# Designing a minibinder against 7,8-dihydroneopterin aldolase

A lone phenylalanine stands out on a largely helical patch of 7,8-dihydroneopterin aldolase from Alphaproteobacteria: it is the only aromatic residue in a site rich in arginines and acids. Here an 82-residue minibinder lays its strands across that patch. The structures and effects that follow are model predictions, plausible but untested by experiment.

Target sequence: MYRIFVRDLVLFVEVGVYESEKNRQQRIRLNIELDCEDTIAAAQDRIRGVVCYFSVVERIRAMLAEGHINLIETVADRAALLCLEDTRVHEARVTVEKLDVLDDAASVGVTVSRRR

Starting binder: GKEFAEKAKRLAKEAAKKFGAEIEKLYVGIPNVAIFMKLADASDIEKIQQFFKDNGFEIAKVKLLEEDEDGAFFFLMLRKKR

Predicted starting complex, target first:
């Protein structure tokens, strides 16, 4: 197994259950860890042989831009399941944080882990 | 929903056949479509983009991921036109 990660990806998204959160974007931060089938030697230094983190980020960005999501738990779950669509991904761990909720905390958040 | 996914899959197969491309992976997340495709000639990506534009899609992202003696490997992100 090898692990791909995306650290501290900040996105502006529509998320939250409160009326003050509707129809506006707020900052969230994602941390993504993917445990992948070890194809490194077989990949022979070619991107096709490994999980592409660029596409992971772009697909998550597109999913979050589709509309309002109430819960960061849902954001994390959907992002994790999206990562598992690549069958070379055996486990996806996604942490989602709201950065602007509390004056004296850096963030509040959730971690979701989904496995094959 | 289901009609969009079937249209996206059909058009991707048509593009592959018309321009000699291989579809490696395709993900449909309405209204977005993500495609990994290999082209023998990297310049054909412009024709493929135009093909999708002519068939009701916008091109959200195009990225050359890798190029070697066997061809060019692209990531293509489409969005349904409004």
């Amino acid at each position: 197994m090898y692990r791909i990660f995306v650290r501290d990806l900040v996105l502006f998204v529509e998320v939250g259950v409160y009326e003050s959160e509707k129809n506006r974007q707020q900052r969230i931060r994602l941390n993504i860890e993917l445990d992948c089938e070890d194809t490194i030697a077989a990949a022979q230094d070619r991107i096709r042989g490994v999980v592409c983190y660029f596409s992971v980020v772009e697909r998550i960005r597109a999913m979050l831009a589709e509309g309002h999501i109430n819960l960061i738990e849902t954001v994390a779950d959907r992002a994790a399941l999206l990562c598992l669509e690549d069958t070379r991904v055996h486990e996806a761990r996604v942490t989602v944080e709201k950065l602007d909720v509390l004056d004296d905390a850096a963030s509040v958040g959730v971690t979701v882990s989904r496995r094959r | 929903g289901k009609e969009f996914a079937e249209k996206a899959k059909r058009l991707a197969k048509e593009a592959a056949k018309k321009f000699g491309a291989e579809i490696e992976k395709l993900y449909v997340g309405i209204p977005n479509v993500a495609i990994f495709m290999k082209l023998a000639d990297a310049s054909d990506i412009e024709k493929i983009q135009q093909f999708f534009k002519d068939n009701g899609f916008e091109i959200a992202k195009v990225k050359l991921l890798e190029e070697d003696e066997d061809g060019a490997f692209f990531f293509l992100m489409l969005r349904k036109k409004r």

That phenylalanine is the target's F54, and the site's arginines are R46, R48, R59 and R88. Each variant is built on the current lead, the best design so far, and compared with it.

## 1. What does F73→V do?

The binder's F73, on strand 4, rests against target R48. Shrinking it to valine is expected to hurt. The variant has no reliable pose, but a flat ring plausibly covers arginine better than a short branch does.

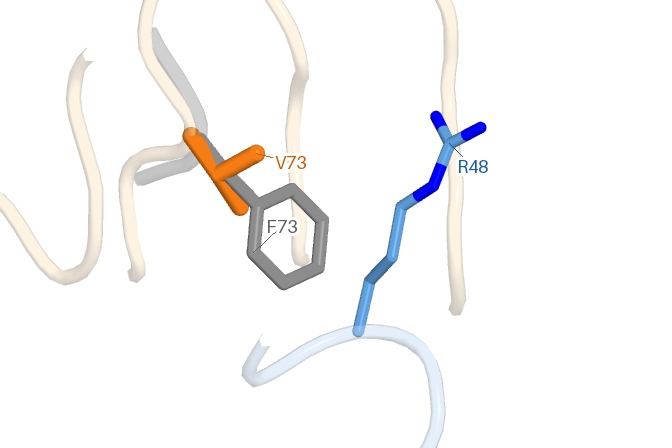
F73→V beside target R48, with the old side chain gray, the new one orange and the target blue. Here and below, any dashes link polar atoms that lie close in one sampled model; the text goes by what most predictions agree on, which may be fewer bonds.

## 2. How does M77→Q fare?

Also on strand 4, M77 lies against target E58 and R59. Glutamine here scores below the current lead. Its placement is uncertain, though a polar amide may suit the hydrocarbon stems of those residues less than methionine does.

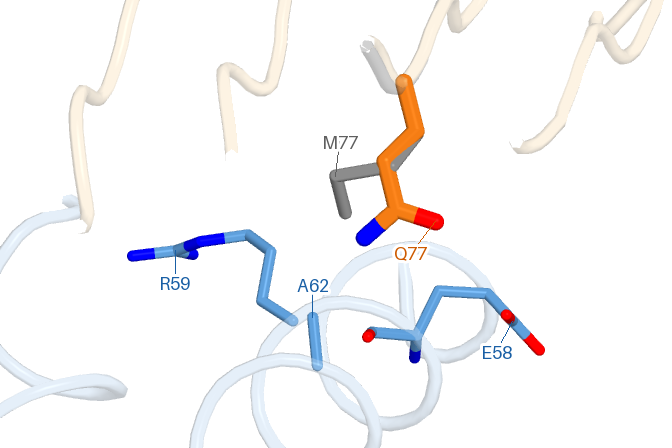
M77→Q laid onto the earlier pose, with target E58, R59 and A62.

## 3. What comes of E22→P?

E22, on binder strand 1, only grazes target R48. Proline leaves the prediction about level. It makes no lasting contact, while binder Y27 picks up target D86; there was probably little to lose.

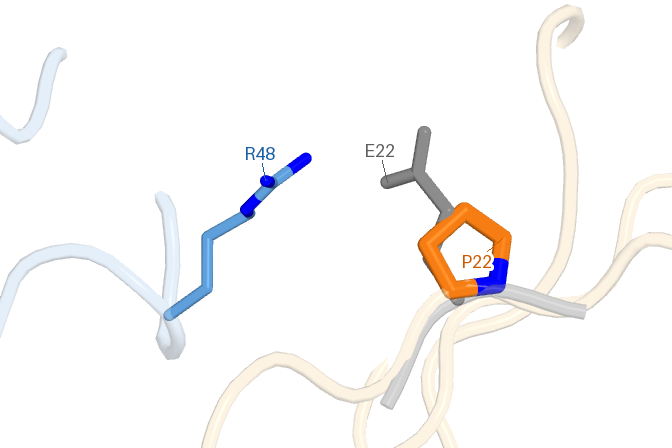
E22→P near target R48.

## 4. What happens with K63→I?

On strand 3, the binder's K63 leans on target F54. The predicted effect of isoleucine is negative. No dependable pose emerges, but lysine's long, charged chain may meet the ring in a way isoleucine cannot.

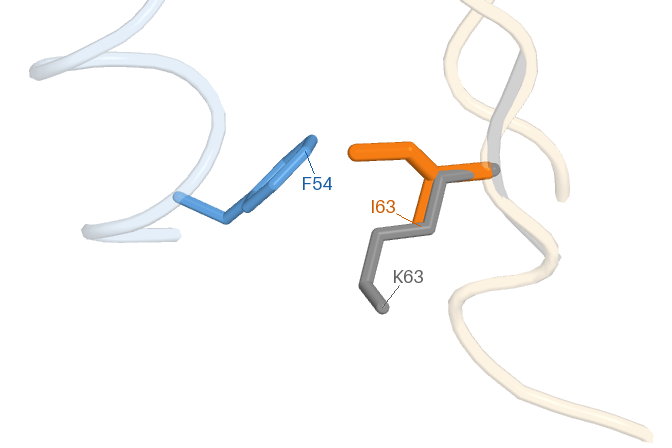
K63→I laid onto the earlier pose, with target F54.

## 5. How do K63→W and F75→Y combine?

Binder K63 and F75 both touch target F54, and F75, on strand 4, also meets S55 and E58. Together the edits are expected to hurt. The pose is unresolved; added bulk might crowd F54, but neither edit can be singled out.

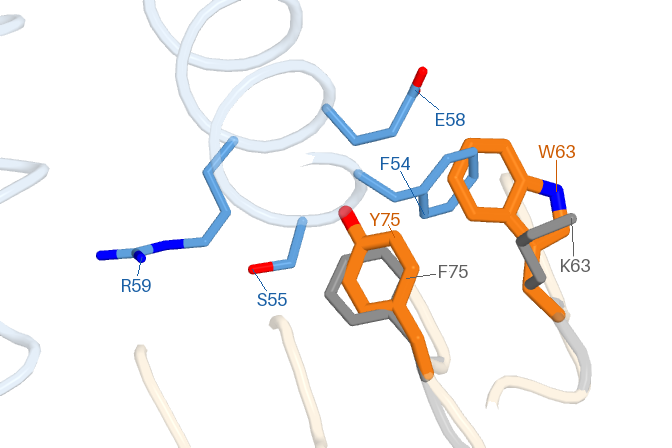
K63→W and F75→Y laid onto the earlier pose, with target F54, S55, E58 and R59.

## 6. What does E22→Q do?

This edit removes the charge from binder E22, which just brushes target R48. The variant scores about the same, so the starting design remains the current lead. Glutamine finds no steady partner, as suits a peripheral position.

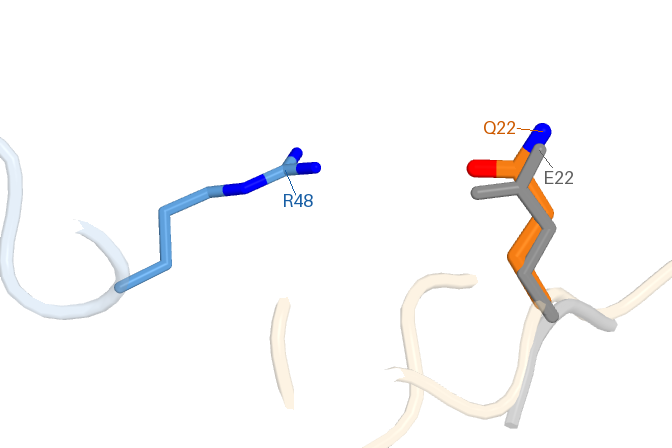
E22→Q near target R48.

## 7. How does E24→D fare?

E24, on binder strand 1, forms a salt bridge with target R48, and aspartate is one carbon shorter. The variant scores far above the current lead and replaces it.

D24 keeps the bridge and also nestles against R48. Binder E22 now bridges to R48 too, Y27 reaches target D86, and binder N32 leaves target A62. The shorter acid probably seats this strand more snugly against the arginine.

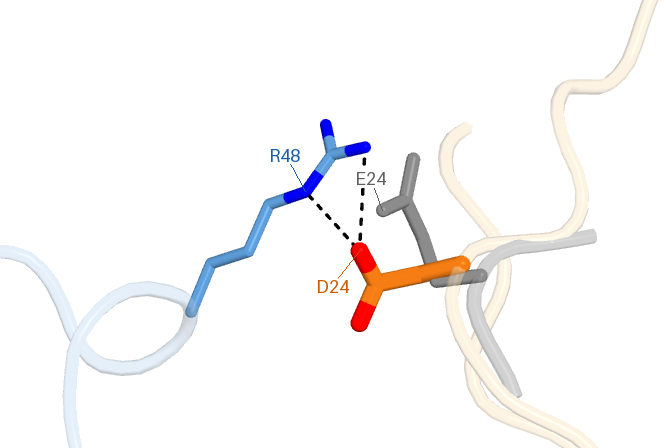
E24→D beside target R48.

## 8. What follows from E66→S?

The binder's E66, on strand 3, touches target R46 and I47 and hydrogen-bonds to the backbone of I47 and R48. Serine's predicted effect is strongly negative. There is no trustworthy pose, but serine is likely too short, and lacks the charge, to hold that backbone.

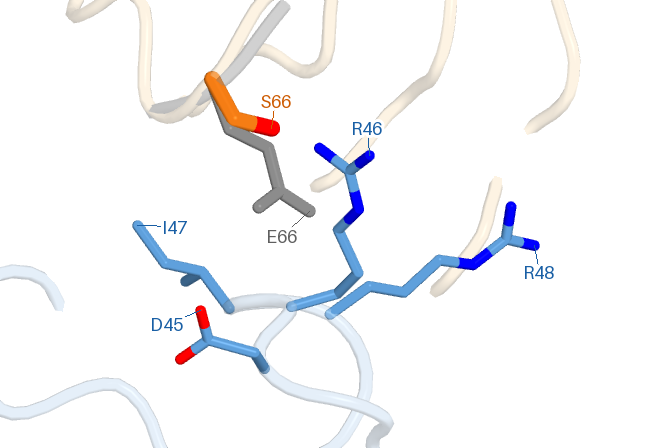
E66→S laid onto the earlier pose, with target D45, R46, I47 and R48.

## 9. What happens with F75→L?

Binder F75 spans target F54, S55 and E58. Leucine is expected to hurt badly. It keeps no stable contact and the binder shifts: its Y27 moves from target E85 and D86 to S55 and E58, and D24 no longer lies against target R48. That rearrangement may matter more than the loss of the ring itself.

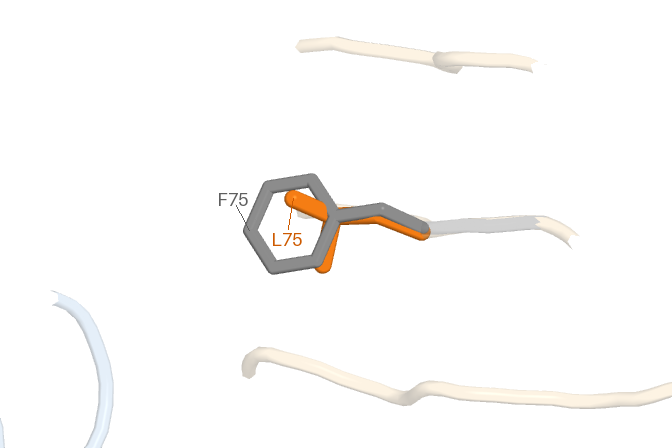
F75→L, with the old binder laid onto the new pose.

## 10. What comes of K25→G?

K25, on binder strand 1, sits near another positive charge, target R88. With glycine there, the variant scores far below the current lead. It has no settled pose, and the contacts do not explain the drop; glycine's flexibility may weaken the strand.

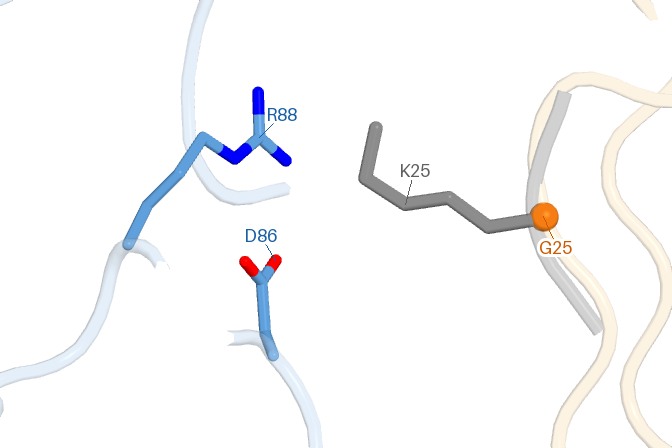
K25→G laid onto the earlier pose, with target D86 and R88.

## 11. What does E66→D do?

This edit shortens binder E66, which holds the target backbone at I47 and R48. The predicted effect is negative. D66 forms a salt bridge with target R46 but gives up the backbone hydrogen bonds, a loss that new contacts elsewhere apparently do not offset.

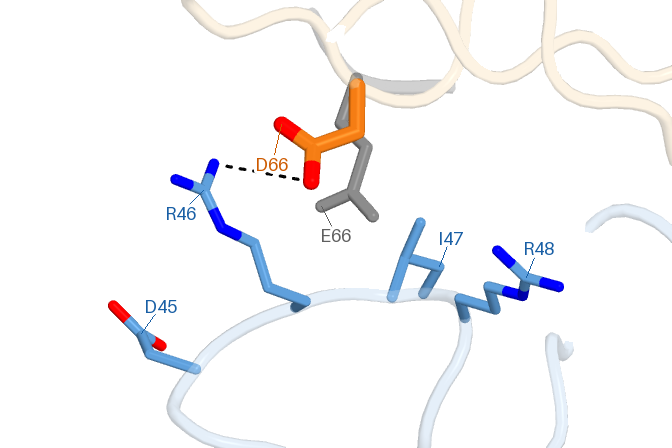
E66→D with target D45, R46, I47 and R48.

## 12. How does Y27→F fare?

Y27, on binder strand 1, lies across target R59, E85 and D86. Removing its hydroxyl is expected to help, and this variant becomes the current lead. F27 keeps the same partners, while binder K25 settles against target R88. The ring seems to do the work, and the hydroxyl may have been costly to bury.

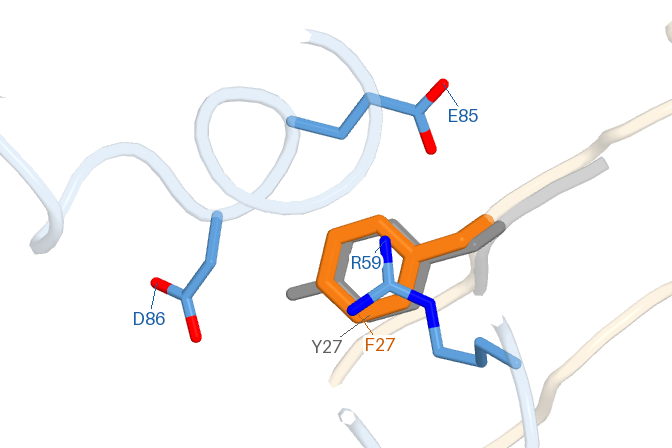
Y27→F among target R59, E85 and D86.

## 13. What follows from D24→N?

Binder D24 presses on target R48 and pairs with its charge; asparagine has a similar shape but is neutral. The variant scores far below the current lead. N24 hardly reaches R48, and binder E22 loses its bridge as well, although D68 gains one to target R46. Charge therefore appears central at position 24.

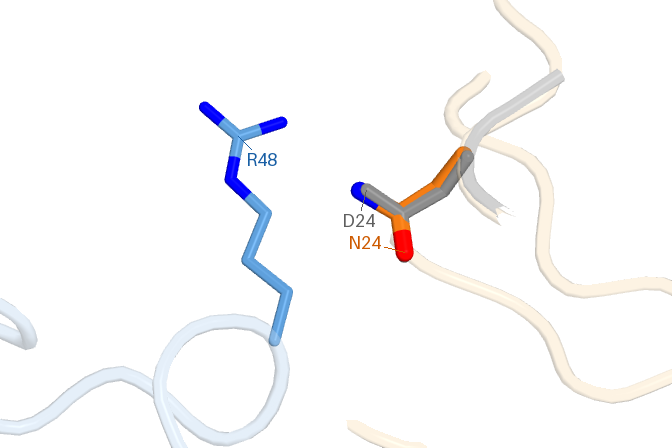
D24→N beside target R48.

## 14. How do F36→Q and E66→D combine?

F36, on binder strand 2, covers target C52 and S55, while binder E66 holds the backbone of target I47 and R48. The pair's predicted effect is positive, and both edits join the current lead.

Q36 hydrogen-bonds to S55. D66 bridges to target R46 and this time keeps a backbone bond to I47. Binder L65 and F73 add contacts with target F54 and I47 respectively, while binder R79 loses a bridge to the target's E66. Since E66→D alone scored lower on an earlier design, its value probably depends on context, and F36→Q has no separate test.

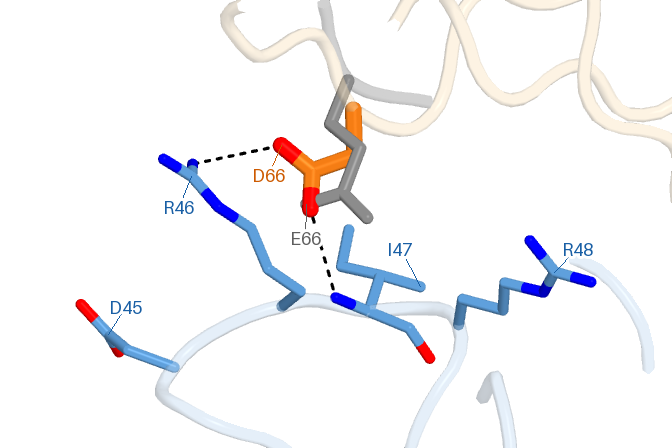
E66→D with target D45, R46, I47 and R48.

## 15. What happens with D68→Y?

D68, on binder strand 3, touches target R46 and forms a salt bridge with it. Tyrosine makes little predicted difference and is not kept. It still lies against R46, though binder L65 and F73 lose target I47. With D66 also pairing with R46, this charge may be dispensable.

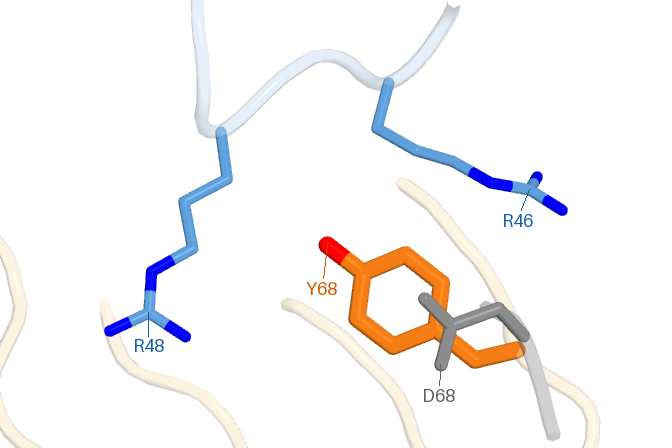
D68→Y with target R46 and R48.

## 16. What comes of E67→Y?

Next door, binder E67 only skims target R46. The tyrosine variant scores level with the current lead, which stays. Y67 is just as marginal, probably because it points away from the interface.

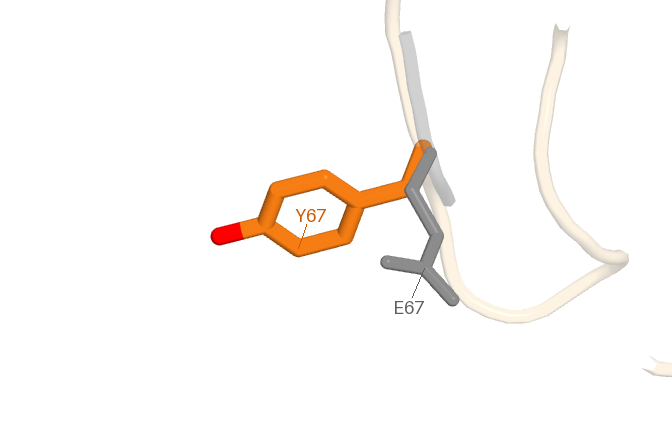
A close-up of E67→Y.

## 17. What does E22→Q do in this setting?

Binder E22 now has a salt bridge to target R48. Neutralizing it is expected to change little, and the edit is left behind. Q22 hydrogen-bonds to R48 instead, which seems to be enough.

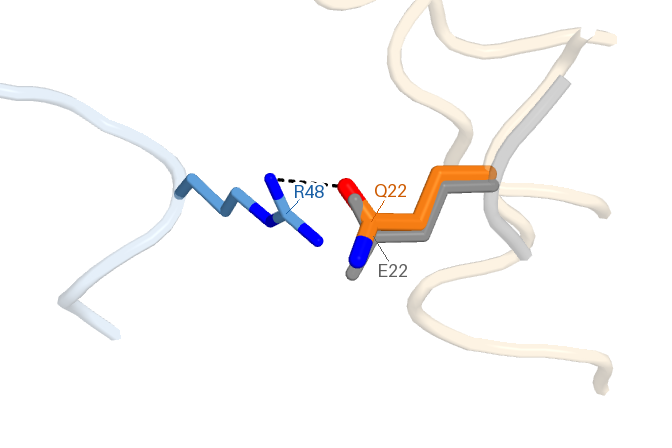
E22→Q beside target R48.

## 18. How do P31→N and F75→V combine?

P31, in a binder loop, rests on the target's E66, and binder F75 covers target F54, S55 and E58. The predicted effect is about neutral, so neither edit is carried forward.

V75 touches only F54, and N31 scarcely meets target E66. However, binder I30 now engages that glutamate, partly through a backbone hydrogen bond, and K61 reaches target E58. These gains may offset the lost ring, though the edits cannot be separated.

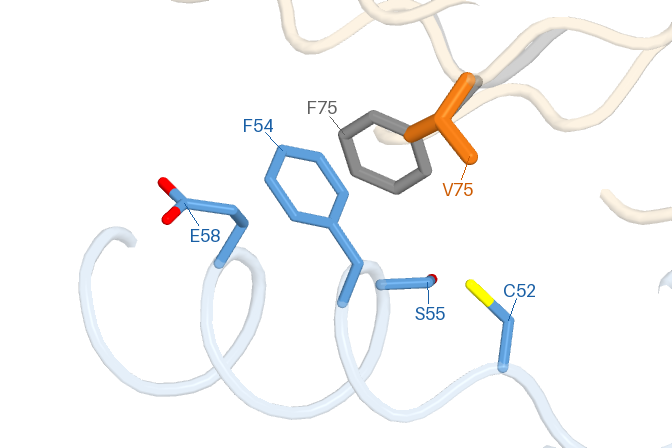
F75→V with target C52, F54, S55 and E58.

## What this target wants

The best design carries E24→D, Y27→F, F36→Q and E66→D. It scores far above the start, with a confidently predicted interface.

Final binder: GKEFAEKAKRLAKEAAKKFGAEIDKLFVGIPNVAIQMKLADASDIEKIQQFFKDNGFEIAKVKLLDEDEDGAFFFLMLRKKR

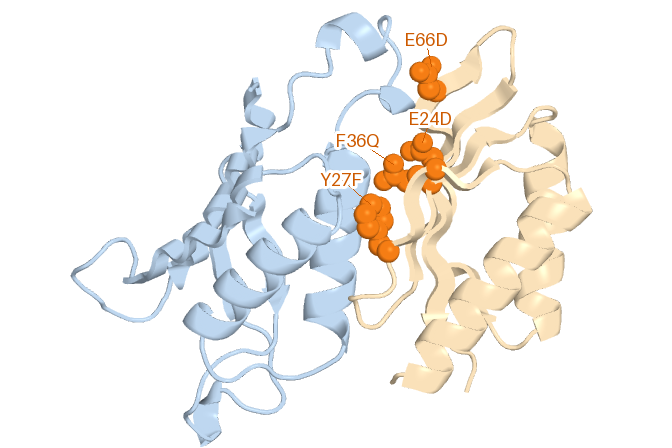
The final complex, with the target pale blue, the binder pale orange and side chains changed from the start as orange spheres.

The predictions favor acids placed precisely against the target's R46 to R48 stretch: aspartate at binder position 24 for R48, and an acid at 66 that can reach the backbone of target I47. Binder positions 22, 67 and 68 tolerate the edits tried.

Across the target's helices, they favor broad or long side chains: binder F27 on target R59, F73 on I47 and R48, M77 along E58 and R59, and K63 and F75 against F54. Glutamine at binder position 36 suits target S55, at least alongside D66.

They argue against neutralizing binder position 24, putting serine at 66 or glycine at 25, shrinking F73, making M77 polar, or trading K63 for isoleucine. Phenylalanine is the safest choice at 75, where leucine scores far lower and valine breaks even in its only test, paired with a loop edit.